Student: The target is a DNA repair protein from Campylobacter, possibly just one domain of it.

Target sequence: MNLKDFLQNNSLKTKEIKVDGIDEKITIKQLSMLEQYELMKNHKIEFKKDSDDTNEINIEAISNNSNFRTEVVLKGLVEPRLSKKEITQLNQTALAVISKIADEILTFSVEVPKQESKGD

Starting binder sequence: GEEEEELEEFARFLRRLARRALRALRRFARRRRLSEEEQEEIERMFFFLESAAFRAARRAFRRGEDPRSIARMFRQVLEDFIAVIEEVLEEQ

Folding the sequences together gives this model.
Amino acid sequence: MNLKDFLQNNSLKTKEIKVDGIDEKITIKQLSMLEQYELMKNHKIEFKKDSDDTNEINIEAISNNSNFRTEVVLKGLVEPRLSKKEITQLNQTALAVISKIADEILTFSVEVPKQESKGD
Amino acid sequence: GEEEEELEEFARFLRRLARRALRALRRFARRRRLSEEEQEEIERMFFFLESAAFRAARRAFRRGEDPRSIARMFRQVLEDFIAVIEEVLEEQ
């Protein structure tokens, strides 16, 4: 494998997804680990403190503020392009969809590229 | 059904991997003598990332992907995050 192919194969990916309530597919991209770190550092991540108080973490008790999720979408939504201004003008129903898109971007960002099952 | 039981067993294995990674992060925080607030911040980030990685792992499992490959991915994501934390804090 030459360097060009290696870099292309290991670059951040895009994909089309279907979100409930939206008829057309949208396109999202992966965020780098550094981008994720910076987003988390710049926004206070909240989670419920009623999870295990010792060494066990309840990973289903995460909450995020809407500003964090908006920034995730601004960085990770490729098509359609939305501006911050457009997002700030949305009602509660649309903001719920934005939140779902953010969750998809975050999940996609931690997925490794699927290896070809070519038997190597 | 049987598939859900296999997913729960796999989920328990992933939680053990996450606990191991969290212990490594906590050891790093102690060595660096991070304040309680600093340690809480990085643990919140770790927990949040673990949640996303777990969701990705569950989806991959349900798609029929190889459990060993999924576990490797899950562990690597958490270790990569810890490496980023170590790098960022060492430059301070």

Tutor: Every structure and every effect on binding discussed here is a computational prediction, not a measurement.

Student: The first step is M73W. Binder Met73, in helix 3, rests against target Val112. What does tryptophan do there?

Tutor: It ranks far worse, so the starting design remains the incumbent. No reliable bound arrangement emerges, leaving no new contacts to inspect. The large, rigid indole may not fit beside this target loop.

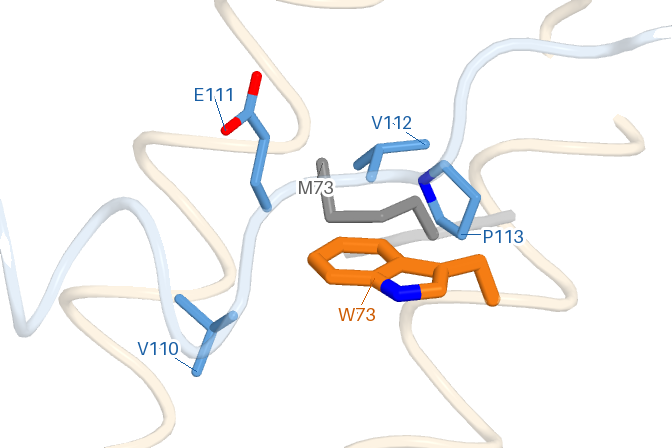
Close-up of M73W near target Val110 to Pro113, with the old side chain gray, the new one orange and target residues blue. Each close-up shows one of several predicted models, with close polar atoms joined by dashes; the text goes by what most predictions agree on, which may be fewer bonds.

Student: What about F47T/A56L, both in helix 2? Binder Phe47 lies against the target's own Phe47 and Ile57, while Ala56 grazes target Thr107, Val110 and Glu111.

Tutor: Predicted affinity decreases sharply, and the pair is dropped. The binder cannot be placed with confidence. Threonine may give up useful aromatic contact, or leucine may crowd a tight spot; this step cannot separate the two.

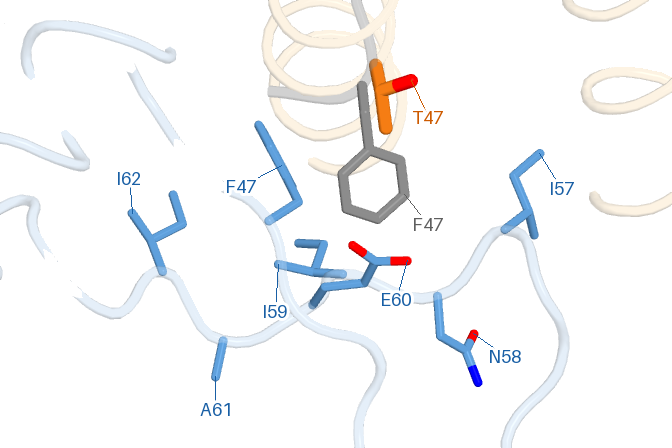
Close-up of F47T with target Phe47 and Ile57 to Ile62.

Student: Binder Glu41, in helix 2, forms a salt bridge with target Lys41. How does E41D fare?

Tutor: It ranks about the same, and the incumbent stays. Aspartate keeps the charge but is one carbon shorter, and it only brushes target Lys44. The lost bridge apparently contributes little, as is common for charge pairs exposed to water.

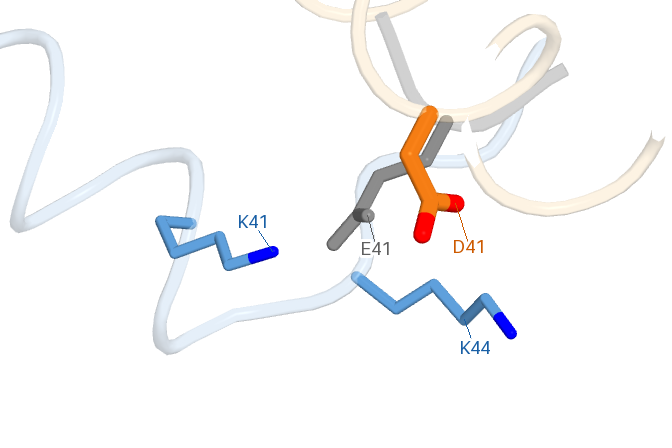
Close-up of E41D with target Lys41 and Lys44.

Student: Next is R26Y/L49A. Binder Arg26, in helix 1, has no lasting target contact, and Leu49, in helix 2, touches target Met33.

Tutor: This underperforms badly in silico and is discarded. There is no trustworthy complex to examine. Shrinking leucine could leave a gap in the hydrophobic contact, although the tyrosine might also be responsible.

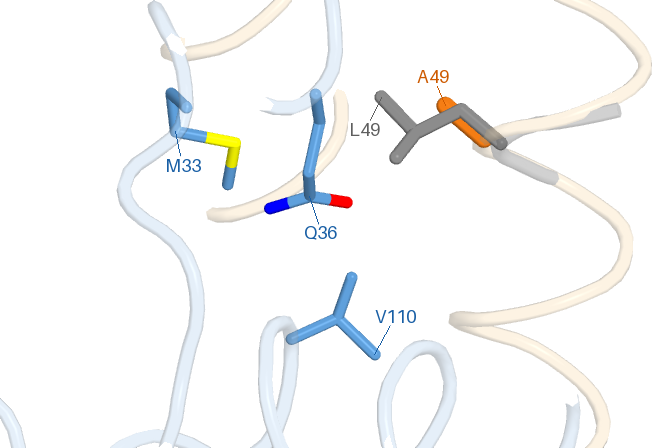
Close-up of L49A with target Met33, Gln36 and Val110.

Student: And E41P/E50Q? Both are in binder helix 2, where Glu41 pairs with target Lys41 and Glu50 makes no consistent contact.

Tutor: The design ranks far worse, with no dependable binding mode, so we keep the original. Aspartate lost the same salt bridge harmlessly, which makes that loss an unlikely explanation. Proline lacks a backbone NH and could distort the helix, but the glutamine is not tested alone.

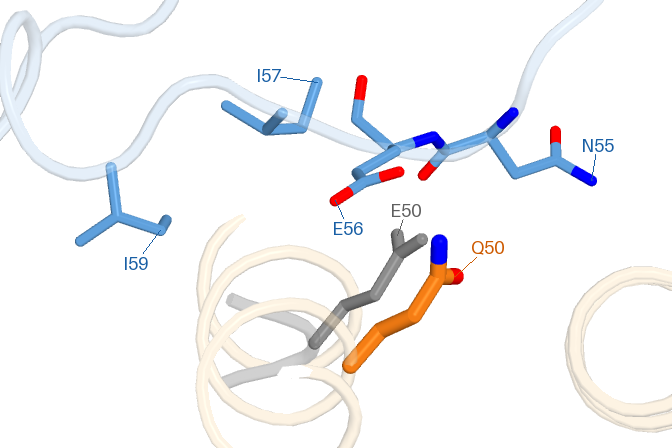
Close-up of E50Q with target Asn55, Glu56, Ile57 and Ile59.

Student: M73F returns to the binder methionine that touches target Val112. What happens?

Tutor: Predicted affinity increases, making this the new incumbent. Phe73 spreads across target Val110, Glu111, Val112 and Pro113. Elsewhere, binder Ala56 gains contact with Val110 and Val77 with Met33, while binder Phe47 loses Ile57. A flat phenyl ring seems to cover this loop more fully than methionine, without the bulk that may have hindered tryptophan.

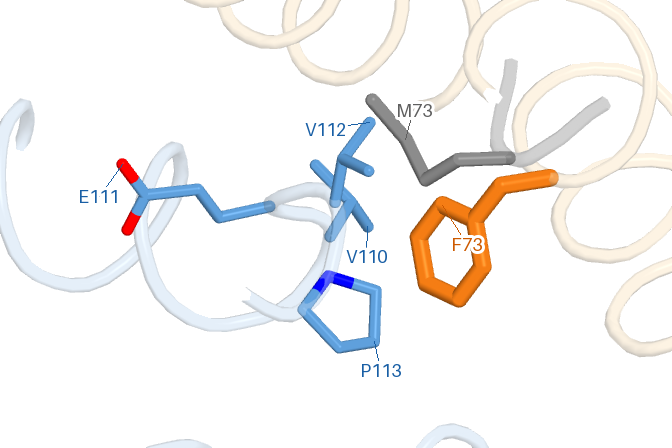
Close-up of M73F with target Val110, Glu111, Val112 and Pro113.

Student: On that background comes L49M/E65Q. Binder Leu49 contacts target Met33, and Glu65, in the loop between helices 2 and 3, now only skims target Val112 and Lys114.

Tutor: The pair outperforms the incumbent in silico, and both substitutions are carried forward. Met49 settles against target Gln36, and Gln65 hydrogen-bonds to the backbone of target Pro113; binder Ala56 loses touch with Glu111. Methionine's flexibility may improve the fit, and glutamine can donate a hydrogen bond where glutamate cannot. Either or both could account for the gain.

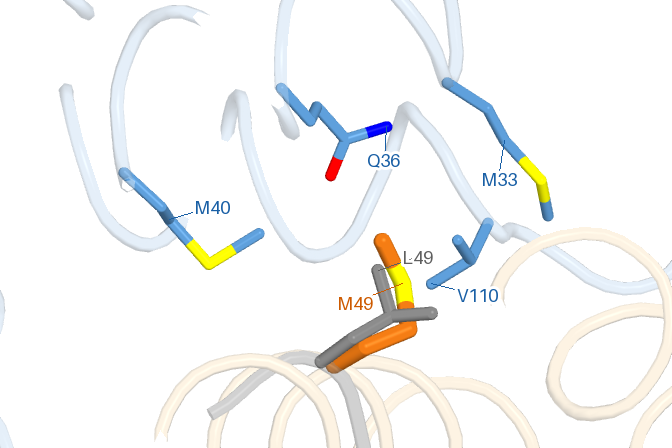
Close-up of L49M with target Met33, Gln36, Met40 and Val110.

Student: R63E reverses a charge in helix 2. Binder Arg63 has only a glancing contact with target Val112.

Tutor: Predicted affinity is essentially unchanged, and Arg63 stays. Glu63 comes only lightly into contact with target Lys114, and the hydrogen bond from binder Gln65 to Pro113 disappears. The position is probably too peripheral for its charge to matter much.

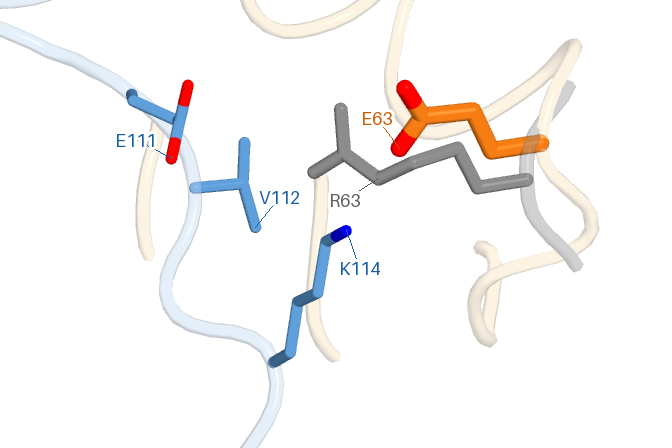
Close-up of R63E with target Glu111, Val112 and Lys114.

Student: What of D80S? Binder Asp80, in helix 3, leans on target Met33.

Tutor: The ranking holds level, so it is not adopted. Ser80 hardly reaches Met33, while binder Phe48 picks up target Ala61. A carboxylate is no natural partner for methionine, so perhaps there is little to lose.

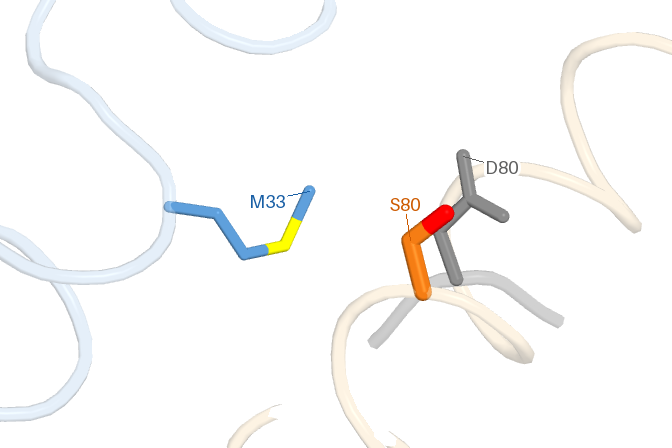
Close-up of D80S with target Met33.

Student: I70V trims binder Ile70, a helix 3 residue in contact with target Val112. Does that matter?

Tutor: The two perform alike in silico, and isoleucine is retained. Valine still meets Val112, suggesting that either branched hydrophobic side chain can do this job.

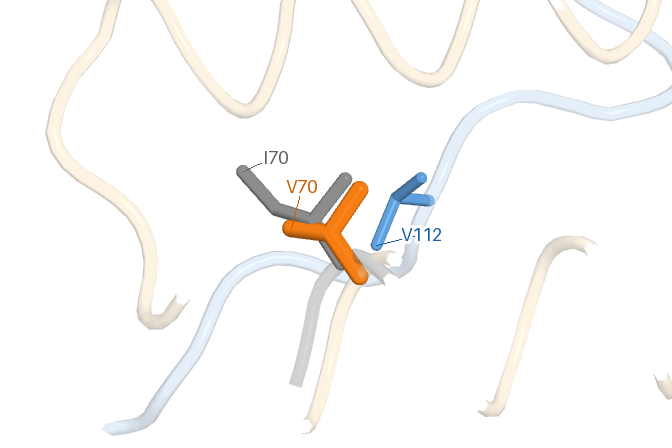
Close-up of I70V with target Val112.

Student: Then F47S/A60W, both in helix 2. In the incumbent's model, binder Phe47 touches target Ile57 and Ala60 touches target Val112.

Tutor: Predicted affinity decreases steeply, and neither is kept. Ser47 sits against target Phe47, and Trp60 against Glu111. Binder Met49 and Ala52 gain contacts with Met33 and Val110, but Ala56 loses Val110 and Gln65 loses its hydrogen bond. Binder Arg59 leaves Thr107 and approaches the like-charged target Lys15.

Such widespread change suggests a shifted binder, perhaps pushed by the tryptophan. Losing Phe47 may also hurt, but both steps that remove it also enlarge an alanine, so the cause stays open.

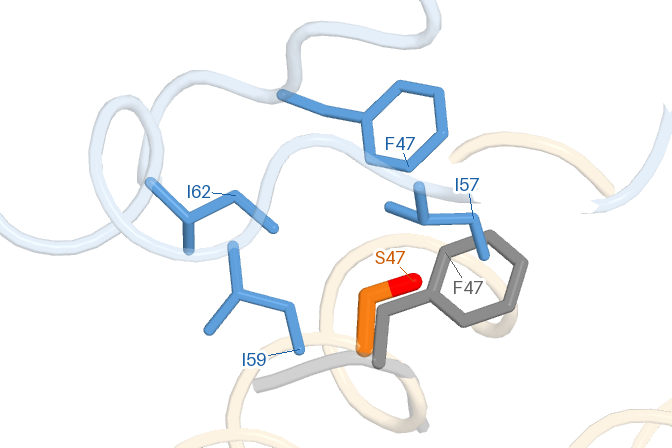
Close-up of F47S with target Phe47, Ile57, Ile59 and Ile62.

Student: F73M puts methionine back in place of the binder ring that spans target Val110 to Pro113. What is the result?

Tutor: It ranks worse, so Phe73 remains. Met73 reaches only Val112, and binder Ala60 and Ile70 both lose their contacts with that valine. The ring thus appears to help directly and also by holding the target loop near its neighbors.

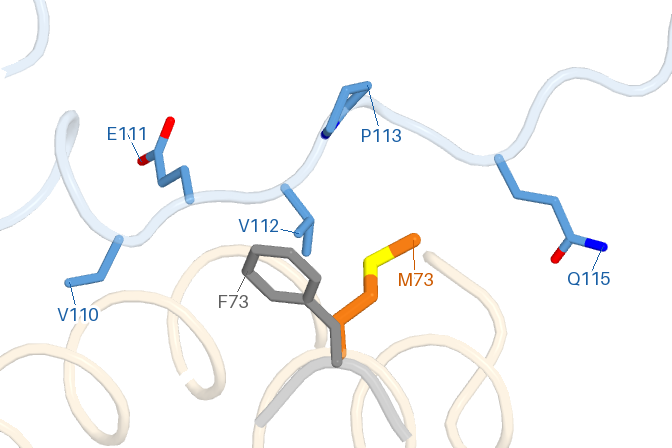
Close-up of F73M with target Val110 to Pro113 and Gln115.

Student: How about R44Y? Binder Arg44, in helix 2, hydrogen-bonds to the backbone of target Ile45 and lies along target Phe47.

Tutor: There is no appreciable change in predicted affinity, and the incumbent stands. Tyr44 gives up the hydrogen bond but contacts target Glu46 and Phe47, while binder Arg26 ends up near the like-charged target Lys49. The ring's contacts might offset the loss, or the position might simply count for little.

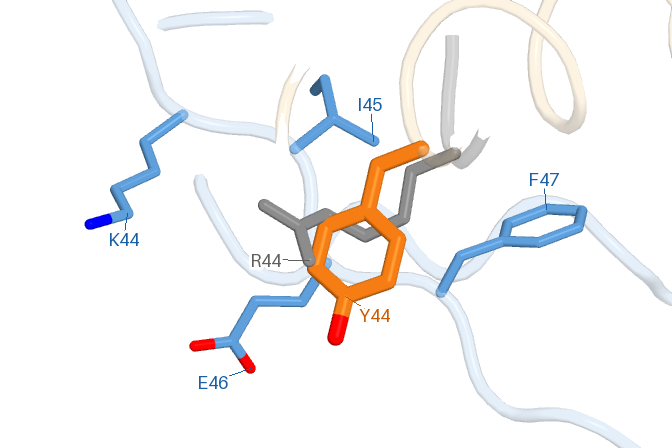
Close-up of R44Y with target Lys44, Ile45, Glu46 and Phe47.

Student: S69N alters a helix 3 serine of the binder that just brushes target Gln115.

Tutor: It ties with the incumbent and is set aside. Asn69 is equally marginal beside Gln115. Binder Gln65 again loses its hydrogen bond to Pro113 without evident cost, which hints that this bond is not essential.

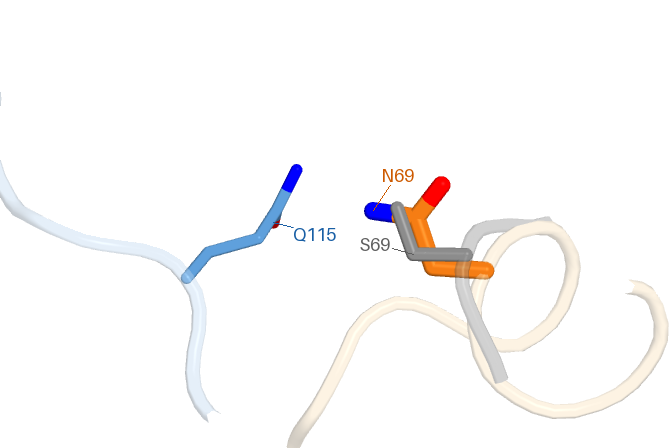
Close-up of S69N with target Gln115.

Student: What does R44E do to the binder arginine that engages the target's Ile45 backbone and Phe47?

Tutor: The rank hardly moves, and arginine stays. Glu44 makes only faint contact with target Ile45, Glu46 and Phe47. With both the hydrogen bond and close contact gone at no clear cost, the simpler reading of the tyrosine result is that this position contributes little.

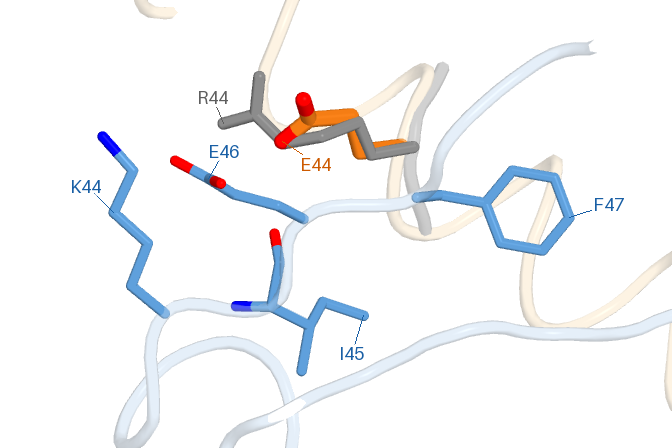
Close-up of R44E with target Lys44, Ile45, Glu46 and Phe47.

Student: Now A52Y, in helix 2. Binder Ala52 only just reaches target Leu106, Thr107 and Val110.

Tutor: This one ranks better and becomes the incumbent. Tyr52 hydrogen-bonds to target Asp103 and nestles against Asp103, Leu106 and Thr107. Alanine seems to have left unused space along this target helix. Tyrosine suits such a mixed surface, offering a ring to the nonpolar parts and a hydroxyl to a polar partner.

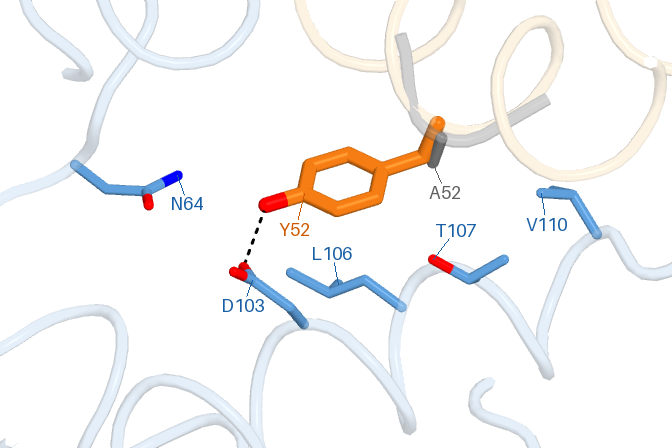
Close-up of A52Y with target Asn64, Asp103, Leu106, Thr107 and Val110.

Student: And M49G/F73Y? Binder Met49 contacts target Gln36, and Phe73 covers target Val110 to Pro113.

Tutor: It underperforms in silico, so the incumbent is unchanged. Gly49 has no stable target contact. Tyr73 hydrogen-bonds to the backbone of target Glu111 and still touches Glu111, Val112 and Pro113, but no longer Val110. Binder Glu41 also loses close contact with target Lys41. Glycine removes a side chain and tends to weaken helices, while the hydroxyl may displace the ring. Whichever matters more, the added hydrogen bond does not rescue the pair.

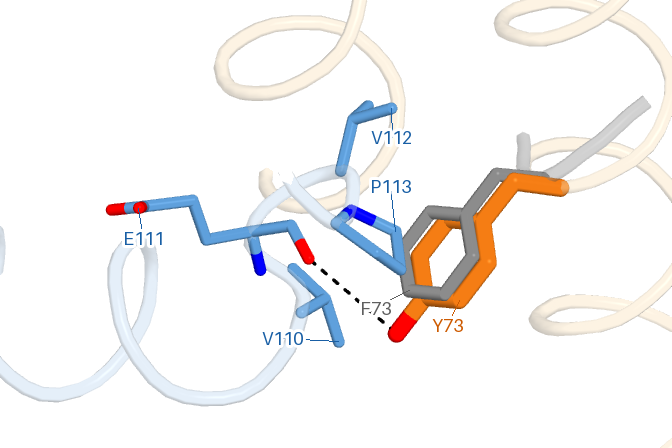
Close-up of F73Y with target Val110, Glu111, Val112 and Pro113.

Student: Which design is best overall?

Tutor: The one carrying L49M/A52Y/E65Q/M73F. It ranks far better than the start, and its interface is modelled with confidence.

Final binder sequence: GEEEEELEEFARFLRRLARRALRALRRFARRRRLSEEEQEEIERMFFFMESYAFRAARRAFRRGQDPRSIARFFRQVLEDFIAVIEEVLEEQ

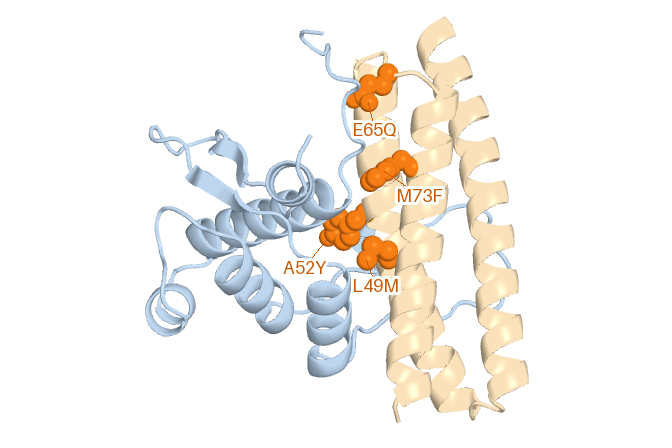
The whole final complex, with the target pale blue, the binder pale orange and side chains that differ from the start shown as orange spheres.

Student: So what does this target want from a binder?

Tutor: The predictions favor a largely hydrophobic face on helices 2 and 3. Binder Met45, Phe48, Val77, Phe81, Val84, Ile85 and Val88 together cover target Met33, Tyr37, Met40 and nearby residues, although none of those binder positions is varied here. At the edge, binder Arg55 and Arg59, also unvaried, pair with target Asp103 and Glu104.

The clearest preferences are for two aromatic residues: phenylalanine at binder position 73, across the target's Val110 to Pro113 loop, and tyrosine at 52, beside target Asp103, Leu106 and Thr107. Met49 and Gln65 are favored as a pair. Binder positions 44, 63, 69, 70 and 80 tolerate the substitutions tried, and 41 accepts aspartate, so their individual contacts look less decisive.

The predictions argue against tryptophan at 73, and prefer phenylalanine to methionine there. More tentatively, since the evidence comes from paired substitutions, they favor keeping an aromatic at 47, a substantial hydrophobic side chain at 49 and small residues at 56 and 60, and avoiding proline or glycine in helix 2.